The target was an HD domain-containing protein from Amycolatopsis.

Target sequence: MAAPLFSPDEAELLVGAALLHDIGYSPELIDTGFHPIDGARYLRETGAPTRLVNLVAHHSCAYREAELRGLTGELAAFPAEVTPIRDALWWADMTTTPDGEMTTVDQRISEVQARYGPADLVTAFIRQAQGELVGAVERTEQHLQAAGIAHA

Starting binder sequence: MSDRSIFEIIKEVVERFIDSDDGEFSEKVLDQMLPALIKIMERFNGSSSDDESSSSAKLLKEILEFMFENLPKHGKHANLKKRIAEILE

Predicted complex (target, then binder):
Amino acid sequence: MAAPLFSPDEAELLVGAALLHDIGYSPELIDTGFHPIDGARYLRETGAPTRLVNLVAHHSCAYREAELRGLTGELAAFPAEVTPIRDALWWADMTTTPDGEMTTVDQRISEVQARYGPADLVTAFIRQAQGELVGAVERTEQHLQAAGIAHA
Amino acid sequence: MSDRSIFEIIKEVVERFIDSDDGEFSEKVLDQMLPALIKIMERFNGSSSDDESSSSAKLLKEILEFMFENLPKHGKHANLKKRIAEILE
């Protein structure tokens, strides 16, 4: 029998984080120009739960990109967590295309590198973050498999 | 500290940013937000657990119904709207 992967409260948190993680791309919310921070700032100002705010700020290994952008101080306002929920958020982000099709984390990383080119800051970020992103994806897929939840 | 519920925040964001006259913003945000959410929802619903009557699954379904009703009818969001409808059955 499959074991539940997350409690009801954790599932709500994961859904909220997945829905809201890229809200900082909104022109109305642009502040630093780095959407994980800009989205998290908005959510904090609206009274969102602290874990939701922090998961958005740190999605998809954001701390490595913040370092390259010189935004480590700004990101420090949002504590990171190292939890299965964080891993699941990164997994959901890194294994889908904007069209909602399945992809692998390796294909997603390659697609980002091709989009931005070899000299771009985003490509440098992805190269540095690759191991952590792959790790989060692998841990989540292992947990889904162990719980009896089929791959999509 | 007066934390709002996650569903209150989601509803506010969906109402504010999906229903905006700024089509550029709405399309970009939806393209970045929805695939990850739908994948999570499909994996939880697609597993078909004994928790079908759980309050968490019920609340998640209400969010998807709300989004389905408020998504633009035309353009690239039609595929995402169709996938949401399939999840809702």
């Amino acid at each position: 029998m499959a074991a539940p992967l997350f409690s009801p409260d954790e599932a709500e948190l994961l859904v909220g984080a997945a829905l809201l993680h890229d809200i900082g791309y909104s022109p109305e919310l642009i502040d630093t120009g780095f959407h994980p921070i800009d989205g998290a700032r908005y959510l904090r100002e609206t009274g969102a739960p602290t874990r939701l705010v922090n998961l958005v700020a740190h999605h998809s290994c954001a701390y490595r990109e913040a370092e390259l952008r010189g935004l480590t101080g700004e990101l420090a306002a949002f504590p990171a967590e190292v939890t299965p929920i964080r891993d699941a958020l990164w997994w959901a982000d890194m294994t889908t295309t904007p069209d909602g099709e399945m992809t692998t984390v390796d294909q997603r990383i390659s697609e980002v590198q091709a989009r931005y080119g070899p000299a771009d800051l985003v490509t440098a970020f992805i190269r540095q973050a690759q191991g952590e992103l792959v790790g989060a994806v692998e841990r989540t897929e292992q947990h889904l498999q162990a719980a009896g939840i089929a791959h999509a | 500290m007066s934390d709002r519920s996650i569903f209150e925040i989601i509803k506010e964001v969906v109402e504010r940013f999906i229903d905006s006259d700024d089509g550029e913003f709405s399309e970009k945000v939806l393209d970045q937000m929805l695939p990850a959410l739908i994948k999570i929802m499909e994996r939880f619903n697609g597993s078909s657990s004994d928790d079908e009557s759980s309050s968490s699954a019920k609340l998640l379904k209400e969010i998807l119904e709300f989004m389905f009703e408020n998504l633009p009818k035309h353009g690239k969001h039609a595929n995402l709207k169709k996938r949401i409808a399939e999840i809702l059955e």

All structures and effects on binding described here were predicted by computer, not measured in a laboratory.

## Mutant 1

The binder substitutions p.Phe7Leu and p.Leu80Phe replaced a helix 1 ring that grazed target Glu12 and a helix 4 leucine with no lasting target contact. Predicted binding was essentially unchanged, so the starting design remained the baseline. Neither new residue engaged the target, which probably explained the tolerance.

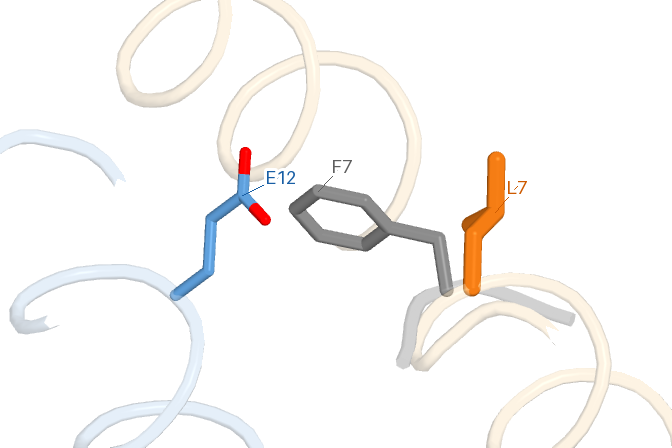
Binder p.Phe7Leu beside target Glu12, with the old side chain gray, the new one orange and the target blue. The close-ups each come from a single predicted structure, whose polar contacts are dashed; a bond that most other predictions lack is treated as absent in the text.

## Mutant 2

In helix 2, p.Asp31Thr and p.Gln32Arg altered two marginal contacts: Asp31 had brushed target Pro98, and Gln32 target His21, Asp22 and Tyr25. Predicted binding improved, and both substitutions entered the baseline. Thr31 stayed peripheral, whereas Arg32 lay against target Asp22 and Tyr25. A long, positive side chain plausibly suited this acidic and aromatic patch, although it was not tested alone.

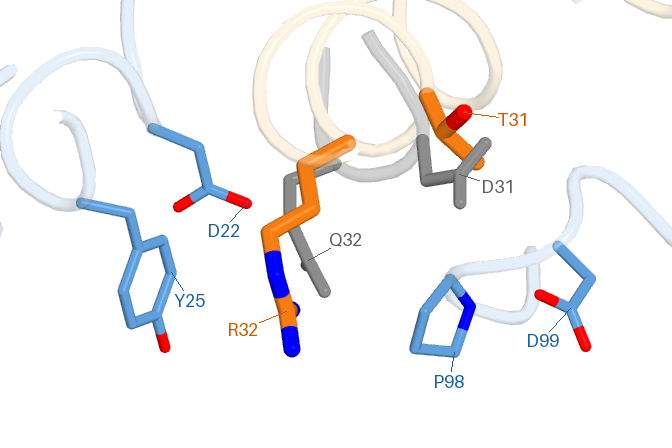
Binder p.Gln32Arg and p.Asp31Thr with target Asp22, Tyr25, Pro98 and Asp99.

## Mutant 3

The single substitution p.Ile10Val shortened a helix 1 residue resting on target Leu19 and Leu20. It improved predicted binding and was kept. Valine held both contacts, while binder Phe7 settled against target Glu12 and Val15. Losing one carbon may have let the helix sit more comfortably.

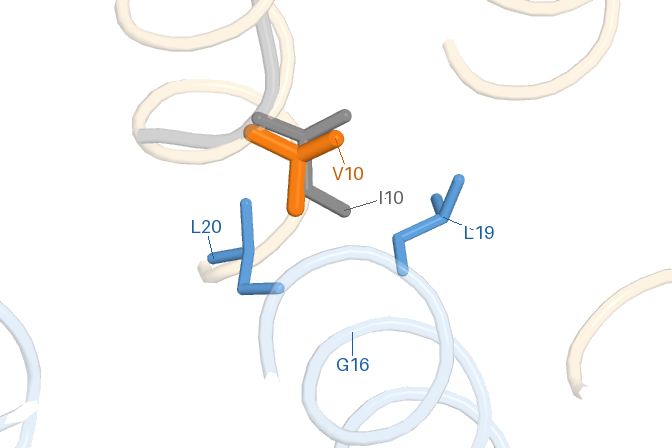
Binder p.Ile10Val with target Gly16, Leu19 and Leu20.

## Mutant 4

Helix 2 received p.Val29Leu, p.Ala36Ser and p.Leu37Ala. Val29 had skimmed target Ser26, Ala36 had touched target Ala92, and Leu37 had leaned on target Val15 and Leu19. With predicted binding improved, this mutant became the baseline.

Leu29 reached target Tyr25 and Ser26, Ser36 added a hydrogen bond to the backbone of target Ala92, and Ala37 retained only target Leu19. Better filling at 29, a polar anchor at 36 or less crowding at 37 could each have contributed.

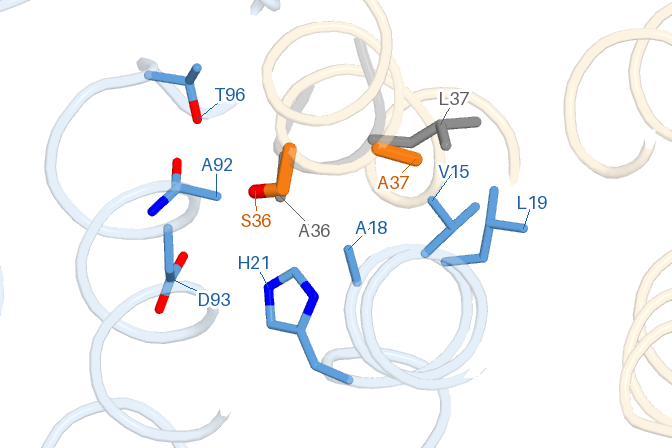
Binder p.Ala36Ser and p.Leu37Ala near target Val15, Leu19 and Ala92.

## Mutant 5

Next, p.Val13Ile enlarged a helix 1 residue touching target Leu20 and Ile23, and p.Glu52Gly removed an unengaged helix 3 side chain. Predicted binding stayed about level, and neither was retained. Ile13 additionally reached target Tyr42, and Gly52 grazed target Pro8 and Ala11. Binder Ile9 lost target Thr46, so gains and losses may have cancelled.

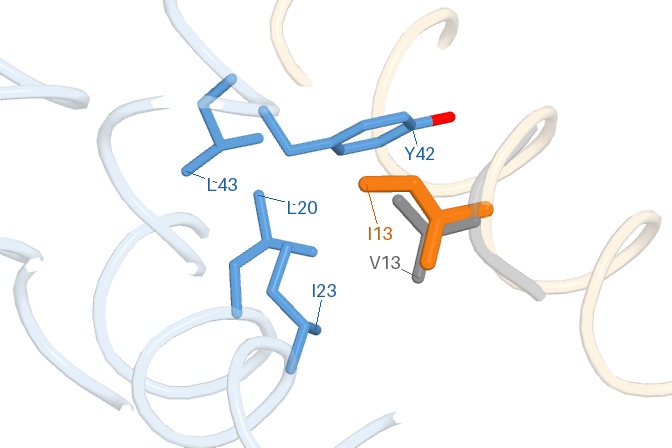
Binder p.Val13Ile with target Leu20, Ile23, Tyr42 and Leu43.

## Mutant 6

This mutant combined p.Arg43Ala with p.Glu52Leu. In helix 2, Arg43 had contacted target Trp91 and His151 and formed a salt bridge with target Glu141; Glu52 had no stable partner. Predicted binding was practically unchanged, and the baseline stood. Ala43 touched target Trp91 and Leu144, while Leu52 remained free, suggesting that the salt bridge was dispensable.

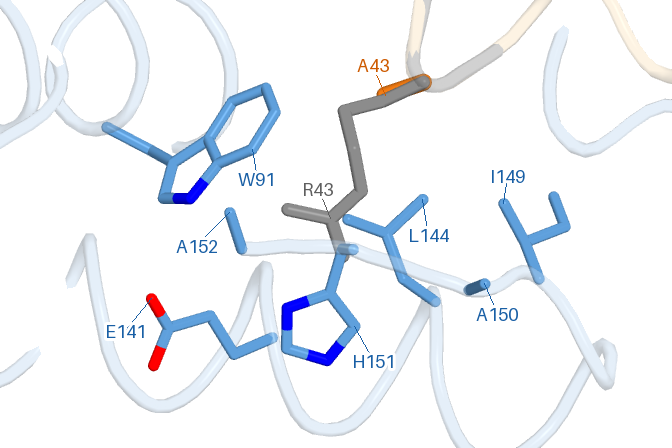
Binder p.Arg43Ala near target Trp91, Glu141, Leu144 and His151.

## Mutant 7

In helix 3, p.Ser53Phe replaced a serine that made no persistent target contact. There was little change in predicted binding, and the mutant was set aside. The ring met target Phe6 and Ala11, but binder Phe44 lost target Leu14, perhaps trading one hydrophobic contact for another.

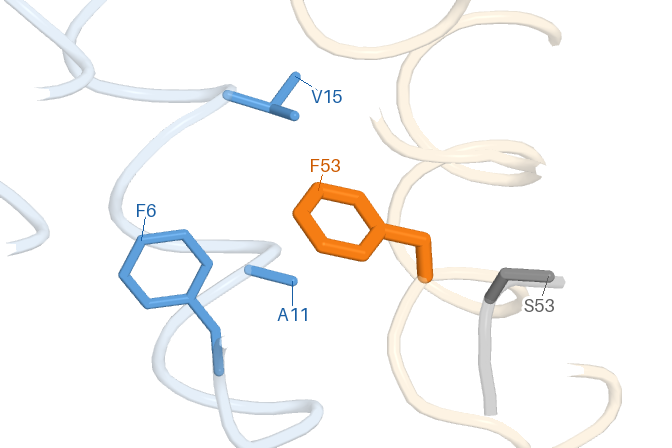
Binder p.Ser53Phe with target Phe6, Ala11 and Val15.

## Mutant 8

The substitutions p.Leu29Gly, p.Met33Ser and p.Leu59Lys came together. In helix 2, Leu29 had covered target Tyr25 and Ser26, and Met33 target Leu19; in helix 3, Leu59 had rested on target Glu12 and Val15. Predicted binding was sharply reduced, and all three were discarded.

Gly29 and Lys59 hardly reached the target, although Ser33 kept target Leu19 and hydrogen-bonded to the backbone of target Asp22. Binder Val13 and Phe17 also lost target Ile23. Diminished hydrophobic packing was the likely cause, but no single substitution could be blamed.

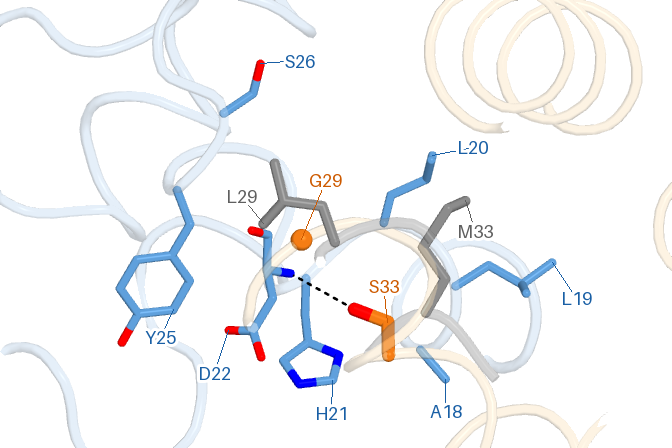
Binder p.Met33Ser and p.Leu29Gly near target Leu19, Asp22, Tyr25 and Ser26.

## Mutant 9

Here p.Ile6His changed a helix 1 residue lying on target Glu12 and Leu13, and p.Ser55Phe a helix 3 residue brushing target Pro8. Predicted binding was much the same, leaving the baseline in place. His6 kept its partners, hydrogen-bonded to target Glu12 and added target Pro49 and Leu52, while Phe55 pressed against target Pro8. The cost of burying a polar histidine may have offset these gains.

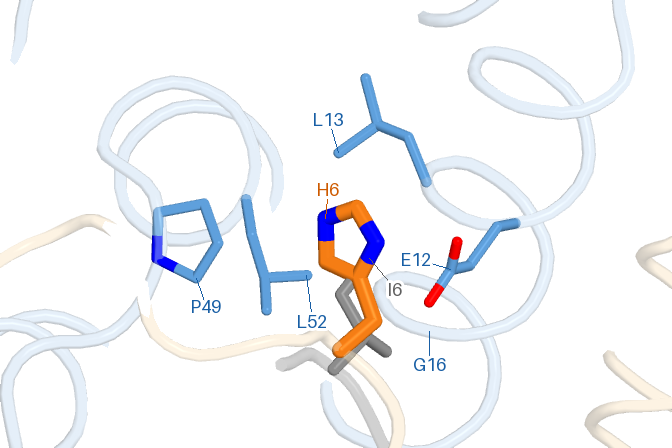
Binder p.Ile6His near target Glu12, Leu13, Pro49 and Leu52.

## Mutant 10

The pair p.Ala37Phe and p.Arg83Ala replaced the alanine facing target Leu19 and a helix 4 arginine hydrogen-bonded to the backbone of target Asp99. It reduced predicted binding and was dropped. Phe37 touched target Val15 and Leu19, Ala83 had no partner, and several helix 1 contacts shifted. The ring may have disturbed the fit, though the missing hydrogen bond could also have mattered.

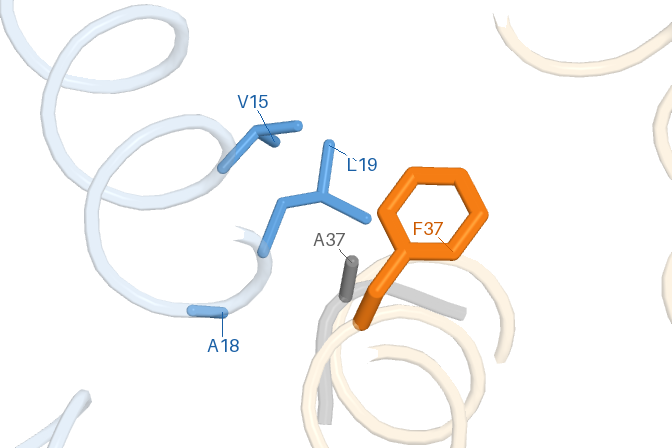
Binder p.Ala37Phe with target Val15, Ala18 and Leu19.

## Mutant 11

Helices 2 and 3 received p.Lys39Leu and p.Ser56Ala. Lys39 had lain among target Trp91, Thr96 and Met102, hydrogen-bonding to target Thr95, and Ser56 had touched target Ala11. Predicted binding improved, and both were carried forward.

Leu39 gave up the hydrogen bonds but kept the packing and added target Ala92; Ala56 stayed on target Ala11. Leucine may have avoided burying a charge among largely nonpolar neighbors, and alanine may have steadied its helix. Their effects were not separated.

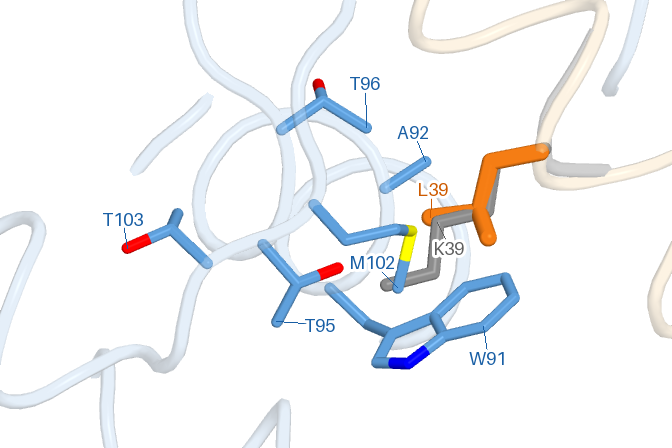
Binder p.Lys39Leu near target Trp91, Ala92, Thr95, Thr96 and Met102.

## Mutant 12

The substitution p.Arg16Met was combined with p.Ser53Phe. In helix 1, Arg16 had formed a salt bridge with target Glu28 and touched target Tyr42, whereas Ser53 lacked a partner. The result was improved predicted binding and a new baseline.

Met16 rested on target Glu28 and Leu29, and Phe53 on target Phe6 and Ala11. Binder Glu52 now engaged target Pro4 and the Leu5 backbone. Because p.Ser53Phe alone had been neutral on an earlier baseline, the gain might have reflected methionine's nonpolar packing or a benefit of Phe53 in its new setting.

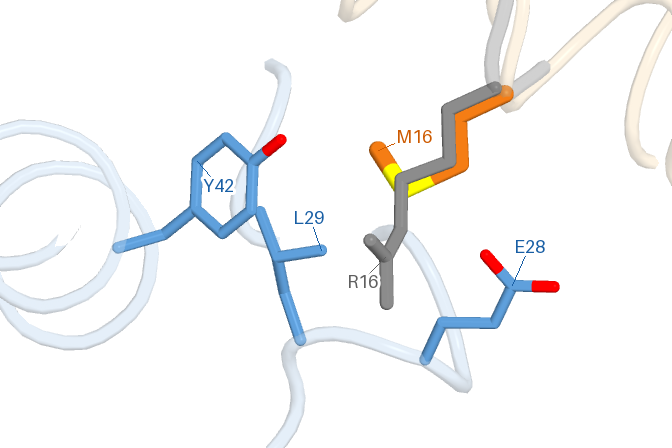
Binder p.Arg16Met with target Glu28, Leu29 and Tyr42.

## Mutant 13

Two loop residues without regular target contacts were changed by p.Ser48Tyr and p.His77Phe. Predicted binding hardly moved, and neither was adopted. Phe77 stayed unengaged, while Tyr48 met target Leu5 and Ala147 and hydrogen-bonded to the backbone of target His143. The contacts did not explain the lack of gain.

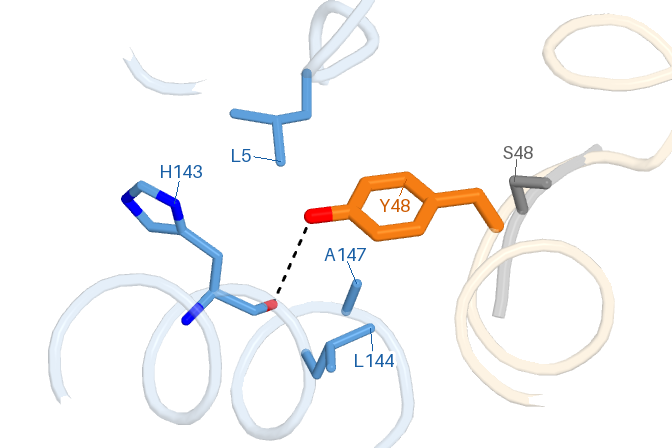
Binder p.Ser48Tyr with target Leu5, His143, Leu144 and Ala147.

## Mutant 14

In helix 2, p.Ile40Val trimmed a residue touching target Leu14 and Ala92, while p.Ser55Ala replaced a serine now against target Glu12. Predicted binding was effectively unchanged, so the baseline held. Val40 contacted target Leu14 and Val15, and Ala55 kept target Glu12. The hydrophobic patch apparently accepted either branched side chain.

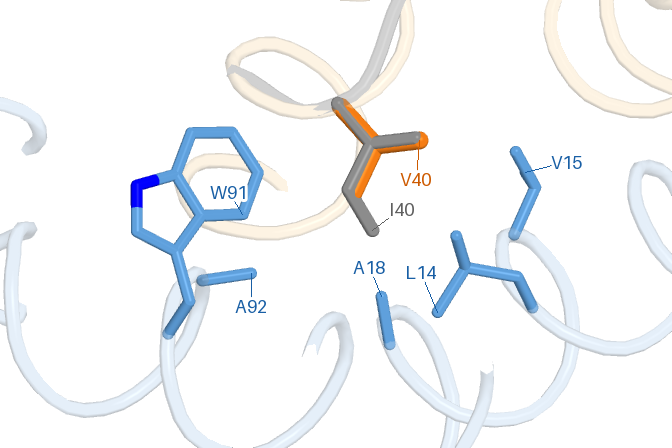
Binder p.Ile40Val near target Leu14, Val15 and Ala92.

## Mutant 15

This mutant carried p.Ala37Arg and p.Arg43Asn. Ala37 had faced target Leu19, and Arg43 had contacted target Trp91, Leu144 and His151 while pairing with target Glu141. A large reduction in predicted binding followed, and both were rejected.

Arg37 still lay on target Leu19, and Asn43 kept only target Trp91. Since mutant 6 had tolerated losing the salt bridge, a bulky, charged residue against leucine was the likelier cause, although a penalty from asparagine could not be excluded.

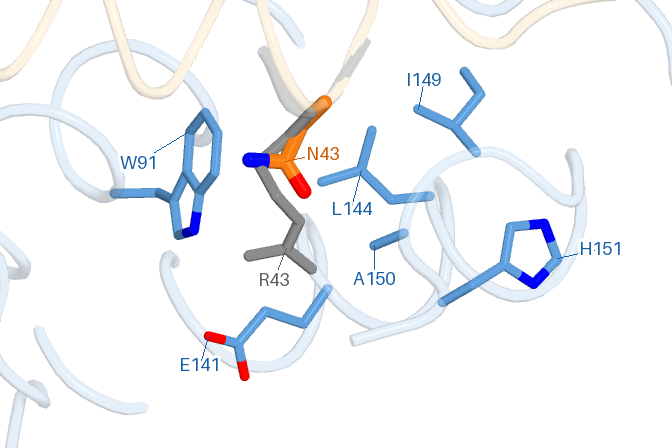
Binder p.Arg43Asn near target Trp91, Glu141, Leu144 and His151.

## Mutant 16

The substitutions p.Ser48Tyr, p.Ile63Ser and p.Ala85Glu fell in a loop, helix 3 and helix 4, at residues with no sustained target contact. Predicted binding remained similar, and none was kept. Tyr48 met target Pro4, Leu5 and Ala147, Ser63 grazed target Leu19, and Glu85 stayed free. Binder Val10 lost target Leu19, possibly offsetting the added loop contacts.

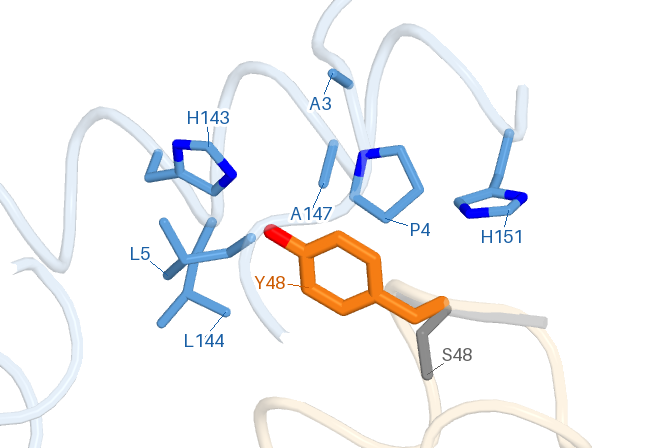
Binder p.Ser48Tyr near target Pro4, Leu5 and Ala147.

## Mutant 17

Here p.Ser47Pro and p.Glu52Ala accompanied p.Ile63Ser. Ser47, ending helix 2, had touched target Ile149; Glu52 had contacted target Pro4 and Phe6 and hydrogen-bonded to the target backbone at Leu5 and Phe6; Ile63 had no partner. Predicted binding was about unchanged, and the baseline was retained. Pro47 disengaged, Ala52 kept only target Pro4, and Ser63 brushed target Leu19, suggesting that the lost peripheral contacts contributed little.

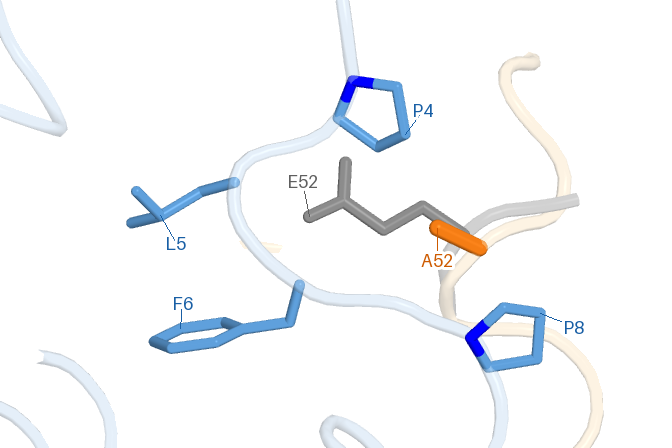
Binder p.Glu52Ala with target Pro4, Leu5, Phe6 and Pro8.

## What the predictions favored

The best design was mutant 12, which accumulated p.Ile10Val, p.Arg16Met, p.Val29Leu, p.Asp31Thr, p.Gln32Arg, p.Ala36Ser, p.Leu37Ala, p.Lys39Leu, p.Ser53Phe and p.Ser56Ala. Its predicted binding was greatly improved over the start, and its interface was modelled with confidence.

Final binder sequence: MSDRSIFEIVKEVVEMFIDSDDGEFSEKLLTRMLPSAILIMERFNGSSSDDEFSSAAKLLKEILEFMFENLPKHGKHANLKKRIAEILE

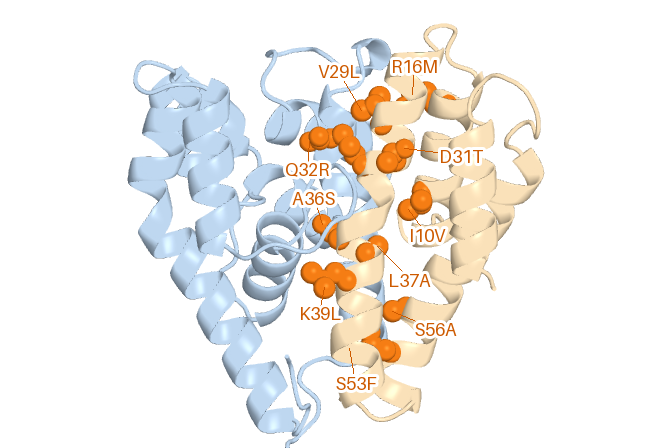
The final complex, with the target pale blue, the binder pale orange and side chains differing from the start as orange spheres.

The predictions favored a mostly hydrophobic face with closely fitted side chains. Binder Val10, Val13, Phe17, Met33, Ala37 and Leu59 covered the target helix bearing Val15, Leu19, Leu20 and Ile23. Binder Leu39, Ile40 and Phe44 covered the region around target Trp91 and Ala92. Small residues appeared to suit binder positions 10 and 37, opposite target Leu19, and longer nonpolar ones positions 16, 29 and 39. Polar residues fitted where they had partners: binder Arg32 ended in a salt bridge with target Asp22, and Ser36 bonded to the backbone of target Ala92. Of these preferences, only valine at 10 was shown by a single substitution.

The models disfavored combinations that put bulk or charge at binder position 37, or stripped hydrophobic side chains from 29, 33 and 59 together. Aromatic additions at 48 and 55 brought no evident benefit, so the predictions favored refining the central nonpolar fit over adding contacts at the rim.